A binder for this site on a bacterial DUF2147 domain-containing protein had to cover a greasy loop while also satisfying the lysines, tyrosine hydroxyl and exposed strand backbone beside it. Every structure and every effect on binding described here was computed, and none was measured.

Target sequence: MIKNVLTLTLTLSAGLLSLAAHAQMSPVGLWRSIDDATQQPKAEIRITPKAGGGLSGVVERSLATTPSPEPNCTLCTDDRKGQPKIGMEIIRGGQQSDGKAVWEGGKILDPENGKNYSLRLTPIDGGKKLEVRGFIGAPLLGRTQTWIRVQ

Starting minibinder sequence: MKKFKLLDENTFKKVYDWFKKQRKLIEKQGDDPEEFLKDDLEYFKYKLEEYEDDYDEDDFEDFVKNVFSN

Predicted starting complex, target first:
């Protein structure tokens, strides 16, 4: 009983845990961003929860085939001015909206133009993709990218 | 400043405040805010044309003047 029942239970539990670990309706994880103009991979961004609430998104590496001619955020206007784009925290804040798989109230920085936009994040496709909407003032004035989950 | 027909007062204020803040930050760096914000203003104009039933370009031009005024 003990060995056979434990072995069967562990096998089933391990399979269920593995499936659950791959299907997250959350912005937390490692994401591959896609350049809208070229449709090519741009970067890997790691989104993590912060103590006290909100999210932090950091550019972990570039996936661009051509190196950036300017590796530092020279156009940034805050604490990030002049800092390297790789390793930069580009997503700050955001809270999950009341019972929905939507995170709002955060900001996303575009390191190429130094502008900090309001942000809405929506995991889709069972958490395999992330809709990333940056906007001027209100979502109506926004653009959406779809990022692909890596982890 | 004029409120656009389809944008409520809160939305208009958020859009205006974003542009005004960006302009001031760019000027503080010694750069030309009209050049730096051109694409964002063109995008805003495009969205107004999409959402306003009888879009009035004079209202957009007044918005731009107010962003770049004191």
């Amino acid at each position: 009983m003990i060995k056979n029942v434990l072995t069967l239970t562990l096998t089933l539990s391990a399979g269920l845990l593995s499936l659950a670990a791959h299907a997250q309706m959350s912005p937390v994880g490692l994401w591959r961003s896609i350049d809208d103009a070229t449709q090519q991979p741009k970067a890997e961004i790691r989104i993590t929860p912060k103590a006290g609430g909100g999210l932090s998104g950091v550019v972990e590496r570039s996936l661009a085939t051509t190196p950036s001619p300017e590796p530092n955020c020279t156009l940034c206007t805050d604490d990030r001015k002049g800092q390297p784009k790789i390793g930069m925290e580009i997503i700050r804040g955001g809270q999950q909206s009341d019972g929905k798989a939507v995170w709002e109230g955060g900001k996303i920085l575009d390191p190429e133009n130094g502008k900090n936009y309001s942000l809405r994040l929506t995991p889709i496709d069972g958490g395999k993709k992330l809709e990333v909407r940056g906007f001027i003032g209100a979502p109506l004035l926004g653009r959406t990218q779809t990022w692909i989950r890596v982890q | 400043m004029k409120k656009f027909k389809l944008l409520d007062e809160n939305t208009f204020k958020k859009v205006y405040d974003w542009f005004k803040k960006q302009r001031k930050l760019i000027e503080k760096q010694g750069d030309d805010p009209e050049e730096f914000l051109k694409d964002d203003l063109e995008y805003f104009k495009y969205k107004l044309e999409e959402y306003e039933d009888d879009y009035d370009e004079d209202d957009f031009e007044d918005f731009v003047k107010n962003v770049f005024s004191n």

The 70-residue binder met the site with two helices. From the first, W18 lay against target K115, Y117 and I136 and hydrogen-bonded to the N116 backbone, while V15 and F19 covered target L141 and I136, respectively. From the second, D40 formed a salt bridge with target K115 and a hydrogen bond with Y117, and Y43, F44 and K47 gathered around target L141.

Once W18->Q, F36->H and K47->N were introduced, the design became a far weaker binder in the prediction. The candidate could not be placed reliably on the target. All three swaps put polar groups where there had been packing, including that of F36 on target L75 and K47 on target L141, so lost hydrophobic contact was a plausible cause.

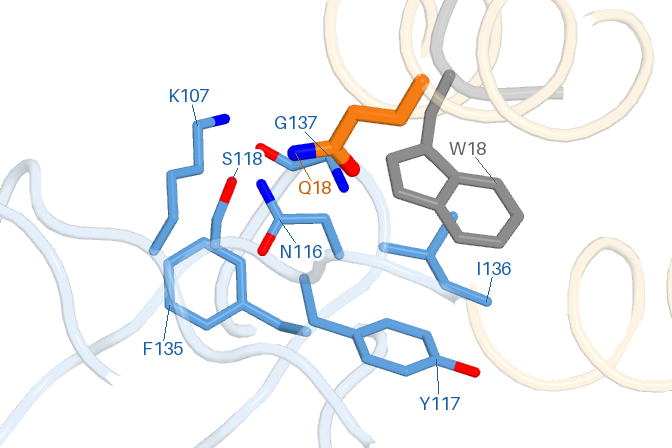
W18->Q overlaid on the earlier pose near target N116, Y117 and I136, with the old side chain gray, the new one orange and target residues blue. Dashes in these pictures mark polar contacts in a single prediction; the text follows the consensus of the predictions, so the two can differ.

F19->S, L25->E and Y51->R, compared with the start, were predicted to reduce affinity sharply. The original side chains had rested on target I136, T77 and L140, respectively, and no convincing complex emerged without them. A small hydroxyl and two charges probably made poor substitutes for that nonpolar surface.

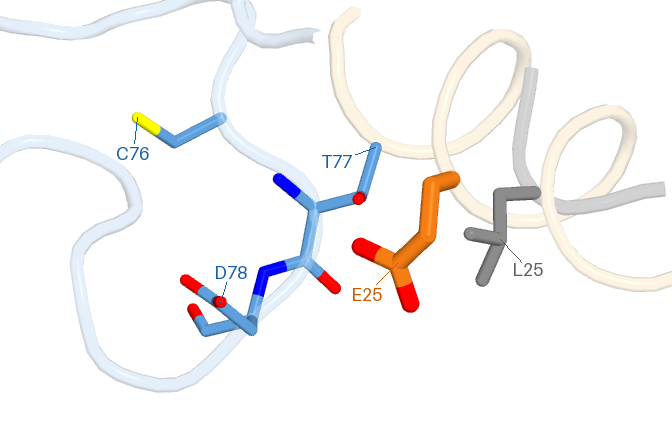
L25->E overlaid on the earlier pose beside target C76, T77 and D78.

Against the start, the Y43->F candidate won on predicted affinity and became the best design so far. Phenylalanine kept the ring against target L141, G142 and R143 but gave up the hydrogen bond to the G142 backbone. That bond may not have repaid the cost of stripping water from the hydroxyl.

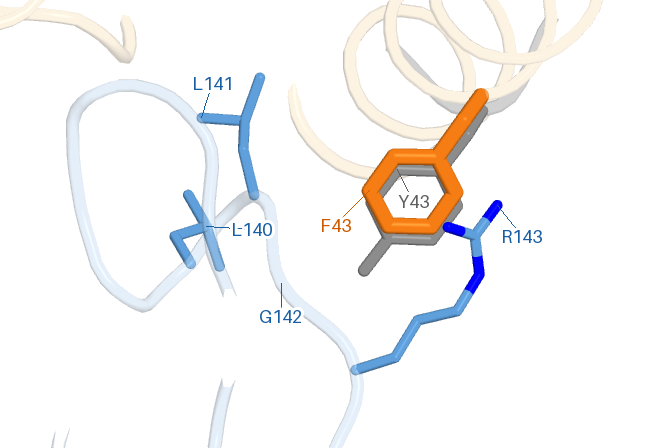
Y43->F against target L141, G142 and R143.

With Q29->E, D31->L and K47->I added, the modelled interaction gained strength, and all three swaps were kept. Q29 had only grazed the target, whereas E29 formed a salt bridge with target K81. L31 brushed target L75, and I47 settled onto target L140. Meanwhile, binder F36 shifted its packing from target L75 to K115, and Y51 left target L140. The new charge pair was an attractive explanation, but its share could not be separated from the repacking.

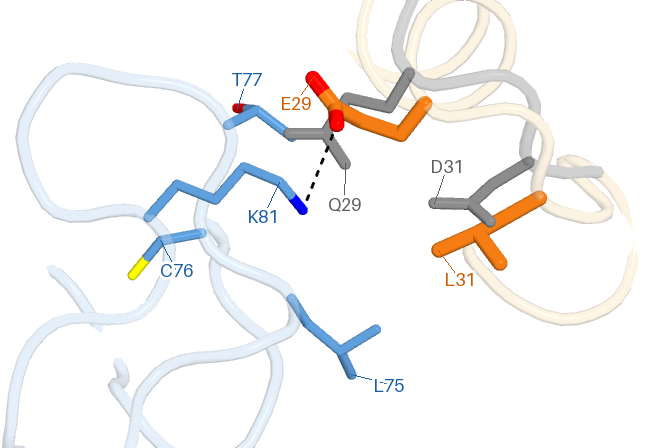
Q29->E and D31->L near target L75, T77 and K81.

Once W18->Y, F43->G and E52->D were introduced, predicted binding became far weaker. E52 had made no lasting target contact, so suspicion fell on the aromatic positions. Tyrosine offered less surface than tryptophan, and glycine removed the ring from target L141, G142 and R143 while possibly loosening the helix. There was no dependable complex in which to check this.

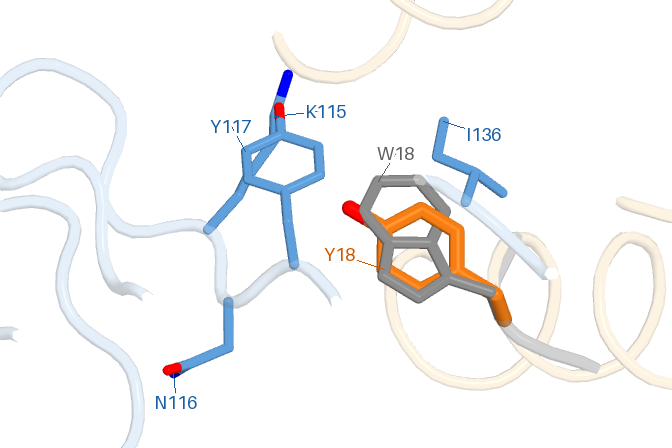
W18->Y overlaid on the earlier pose among target K115, N116, Y117 and I136.

L6->F, E29->S and F43->T, compared with the best design so far, were predicted to reduce affinity greatly, and the binding mode became uncertain. L6 had leaned on target L140. Serine could not preserve the salt bridge to target K81, nor threonine the breadth of the F43 ring, and any of these changes could have contributed.

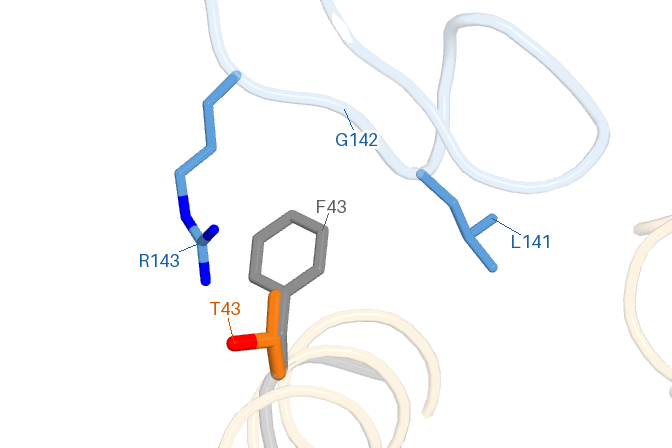
F43->T overlaid on the earlier pose by target L141, G142 and R143.

Against the best design so far, the candidate with K21->E, Q22->N and I26->A won on computed affinity and was carried forward. Position 21 stayed clear of the target, position 22 still skimmed target K115, and alanine lost a faint contact with target T77. New packing appeared elsewhere, with E29 on target T77 and D40 on target Y117. The helices may have seated differently, but the swapped residues' own contacts did not explain the gain.

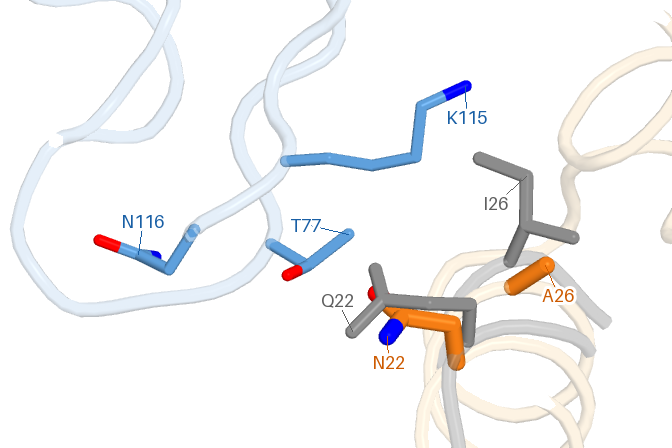
Q22->N and I26->A near target T77, K115 and N116.

The interaction made by the F19->R, E29->A and D40->S candidate lost much of its predicted strength, leaving no trustworthy pose. The acidic partners of target K81 and K115 were both gone, and a positive charge replaced the ring on target I136. That combination seemed poorly matched to a site bearing lysines beside a hydrophobic patch.

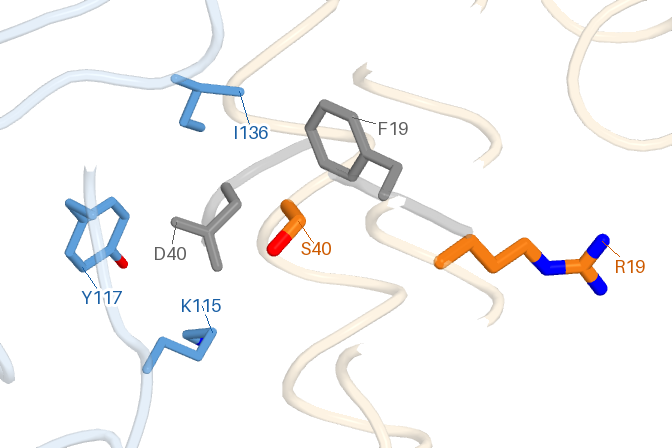
D40->S and F19->R overlaid on the earlier pose near target K115, Y117 and I136.

Once V15->L, F43->E and F44->W were introduced, the design became a much weaker predicted binder, with no settled orientation. All three original residues had touched target L141. Enlarging two and charging the third probably disrupted the nonpolar cluster around that leucine.

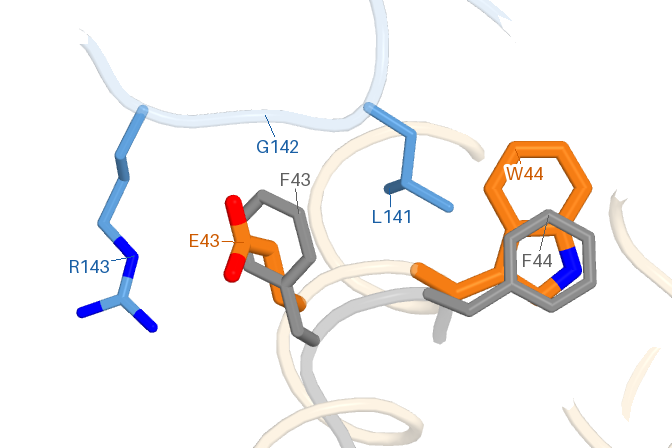
F43->E and F44->W beside target L141, G142 and R143.

F19->L, N22->Q and D40->Y, compared with the best design so far, were predicted to cut affinity severely. Leucine replaced the ring on target I136, glutamine lengthened a side chain near target K115, and tyrosine removed the charge paired with that lysine. The missing salt bridge was a reasonable suspect, though the complex was too uncertain to inspect.

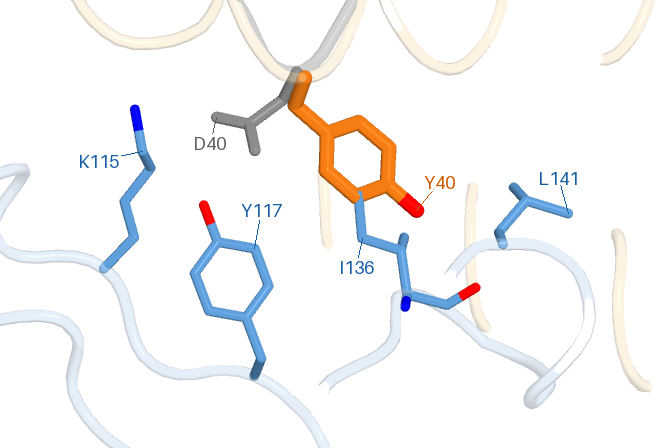
D40->Y overlaid on the earlier pose among target K115, Y117, I136 and L141.

Against the best design so far, N22->Q alone won on predicted affinity and was kept, restoring the starting residue. Both amides made only glancing contact with target K115, so the contacts gave no explanation, although glutamine's greater preference for helices may have helped. The result suggested that the earlier gain had come from K21->E, I26->A or both, and the preceding loss from F19->L, D40->Y or both.

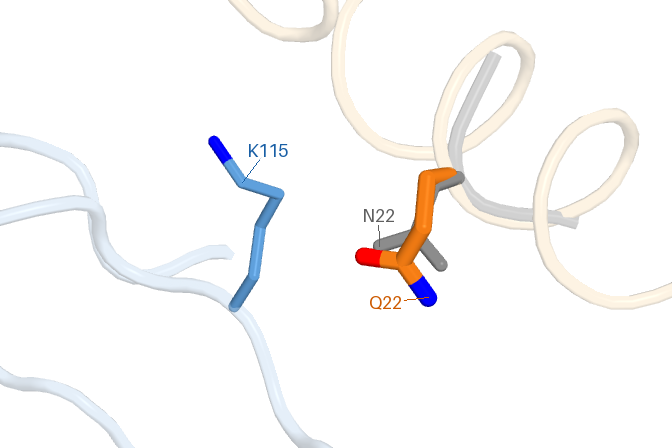
N22->Q next to target K115.

The modelled interaction of the W18->Y, L25->K and F43->N candidate lost a great deal of strength. Y18 still reached target I136 but lacked tryptophan's packing on K115 and Y117 and its hydrogen bond to the N116 backbone. K25 stayed on target T77, whereas N43 found no steady partner. F19 and D40 also lost their packing on target I136 and Y117, respectively, although D40 picked up I136. The two original rings appeared to support contacts beyond their own.

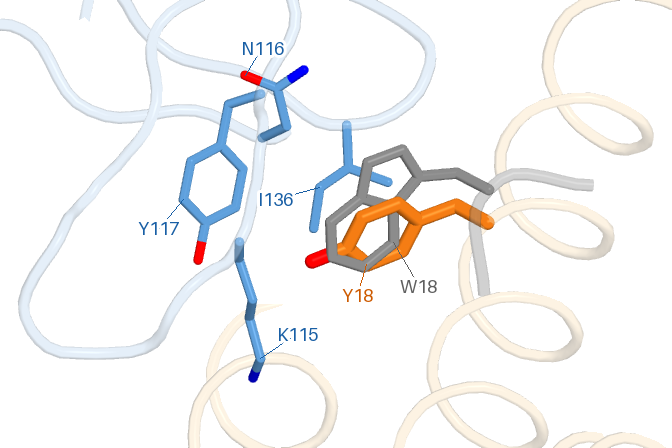
W18->Y among target K115, N116, Y117 and I136.

Once D40->Q was introduced by itself, computed binding became far weaker, and the binder had no well-defined position. Glutamine could still form hydrogen bonds, but it was longer and neutral. This implied that target K115 and Y117 needed aspartate's charge, its short reach or both.

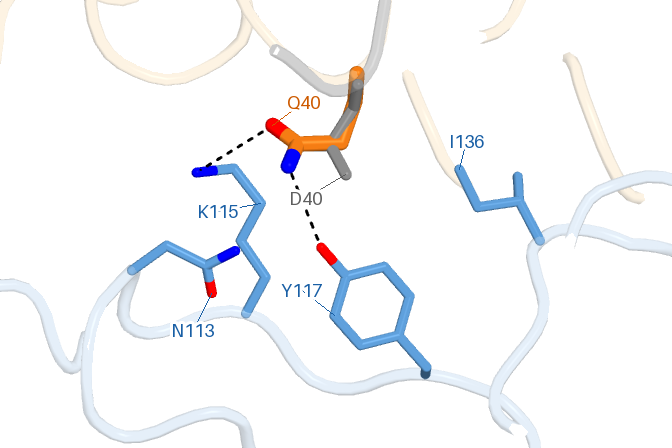
D40->Q near target N113, K115, Y117 and I136.

A26->L, compared with the best design so far, was predicted to reduce affinity steeply and yielded no credible pose. Alanine had made no stable target contact, so no lost contact accounted for this. Leucine may have crowded the space near target T77, but isoleucine had been accommodated earlier, pointing to shape or changed surroundings more than size alone.

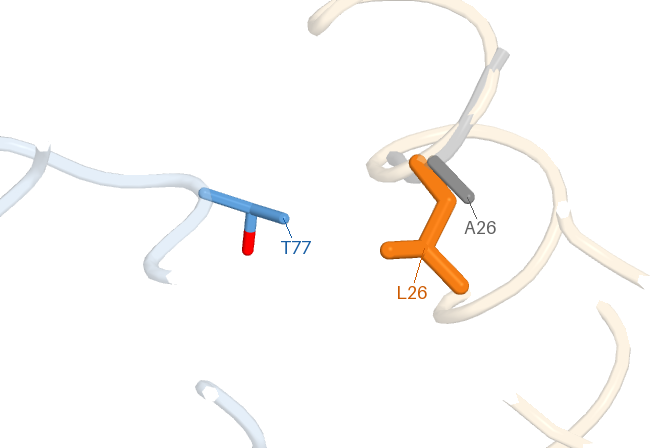
A26->L overlaid on the earlier pose near target T77.

Against the best design so far, the V15->L candidate lost on predicted affinity, plainly but less drastically. Leucine kept valine's contacts with target I136 and L141. Binder T11 and I47 gained packing on target A138 and L141, respectively, but F19 came off target I136. The extra carbon seemingly nudged the hydrophobic cluster into a poorer fit.

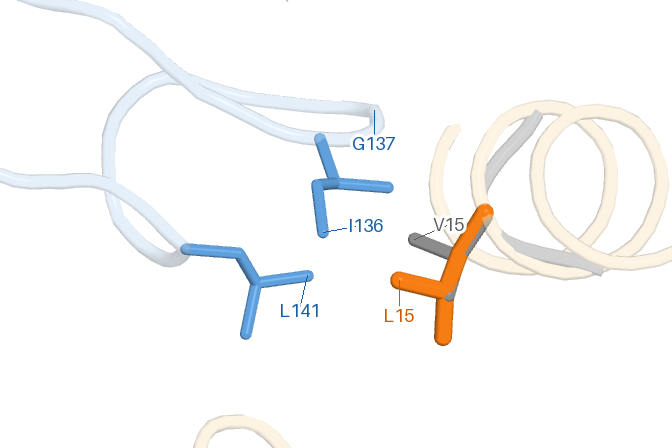
V15->L beside target I136, G137 and L141.

The interaction made by the D40->W candidate lost heavily in predicted strength. Tryptophan still hydrogen-bonded to target Y117 and lay against Y117, I136 and L141, but the salt bridge to K115 was gone. V15 left target L141, and E29 moved from target T77 to L75. New contacts from T11 to target G137 and from D39 to target R143 did not make up the difference. As with serine, tyrosine and glutamine here, the likeliest problem was the missing carboxylate.

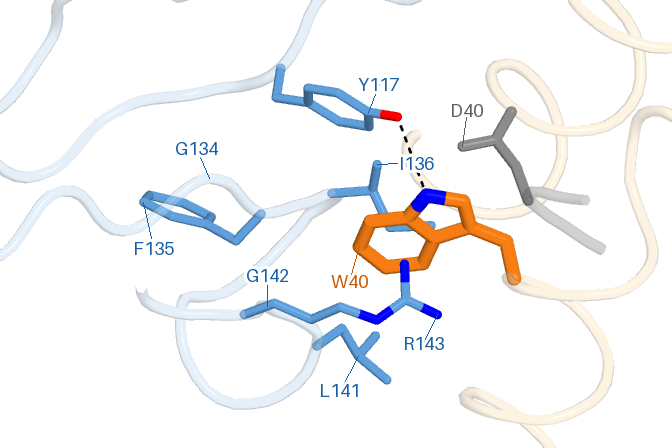
D40->W among target Y117, I136, L141 and R143.

The best design overall carried K21->E, I26->A, Q29->E, D31->L, Y43->F and K47->I. It had a confidently modelled interface and was predicted to bind far better than the start.

Its sequence: MKKFKLLDENTFKKVYDWFKEQRKLAEKEGLDPEEFLKDDLEFFKYILEEYEDDYDEDDFEDFVKNVFSN

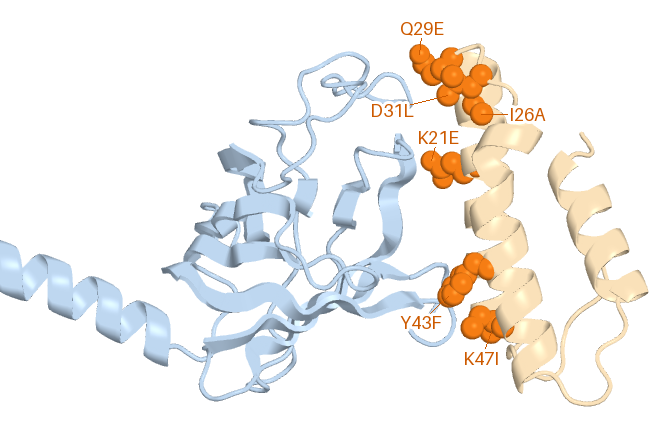
The whole final complex, with the target pale blue, the binder pale orange and side chains that differ from the start as orange spheres.

The predictions most clearly favored aspartate at binder position 40, paired with target K115 and Y117, and phenylalanine at 43, lying across target L141, G142 and R143. They also favored tryptophan at 18, spanning the target's strand and I136, although it was only ever replaced alongside other swaps. Target I136 and L141 were best served by a close-fitting nonpolar group of V15, F19 and F44. At the edge, the preferred combination placed glutamate at 29 against target K81 and leucines at 25 and 31 against target T77 and L75, with glutamine at 22 and alanine at 26. The predictions argued against neutral replacements at 40, leucine at 15 or 26, and combinations that traded the interface's aromatic rings for small, polar or charged side chains.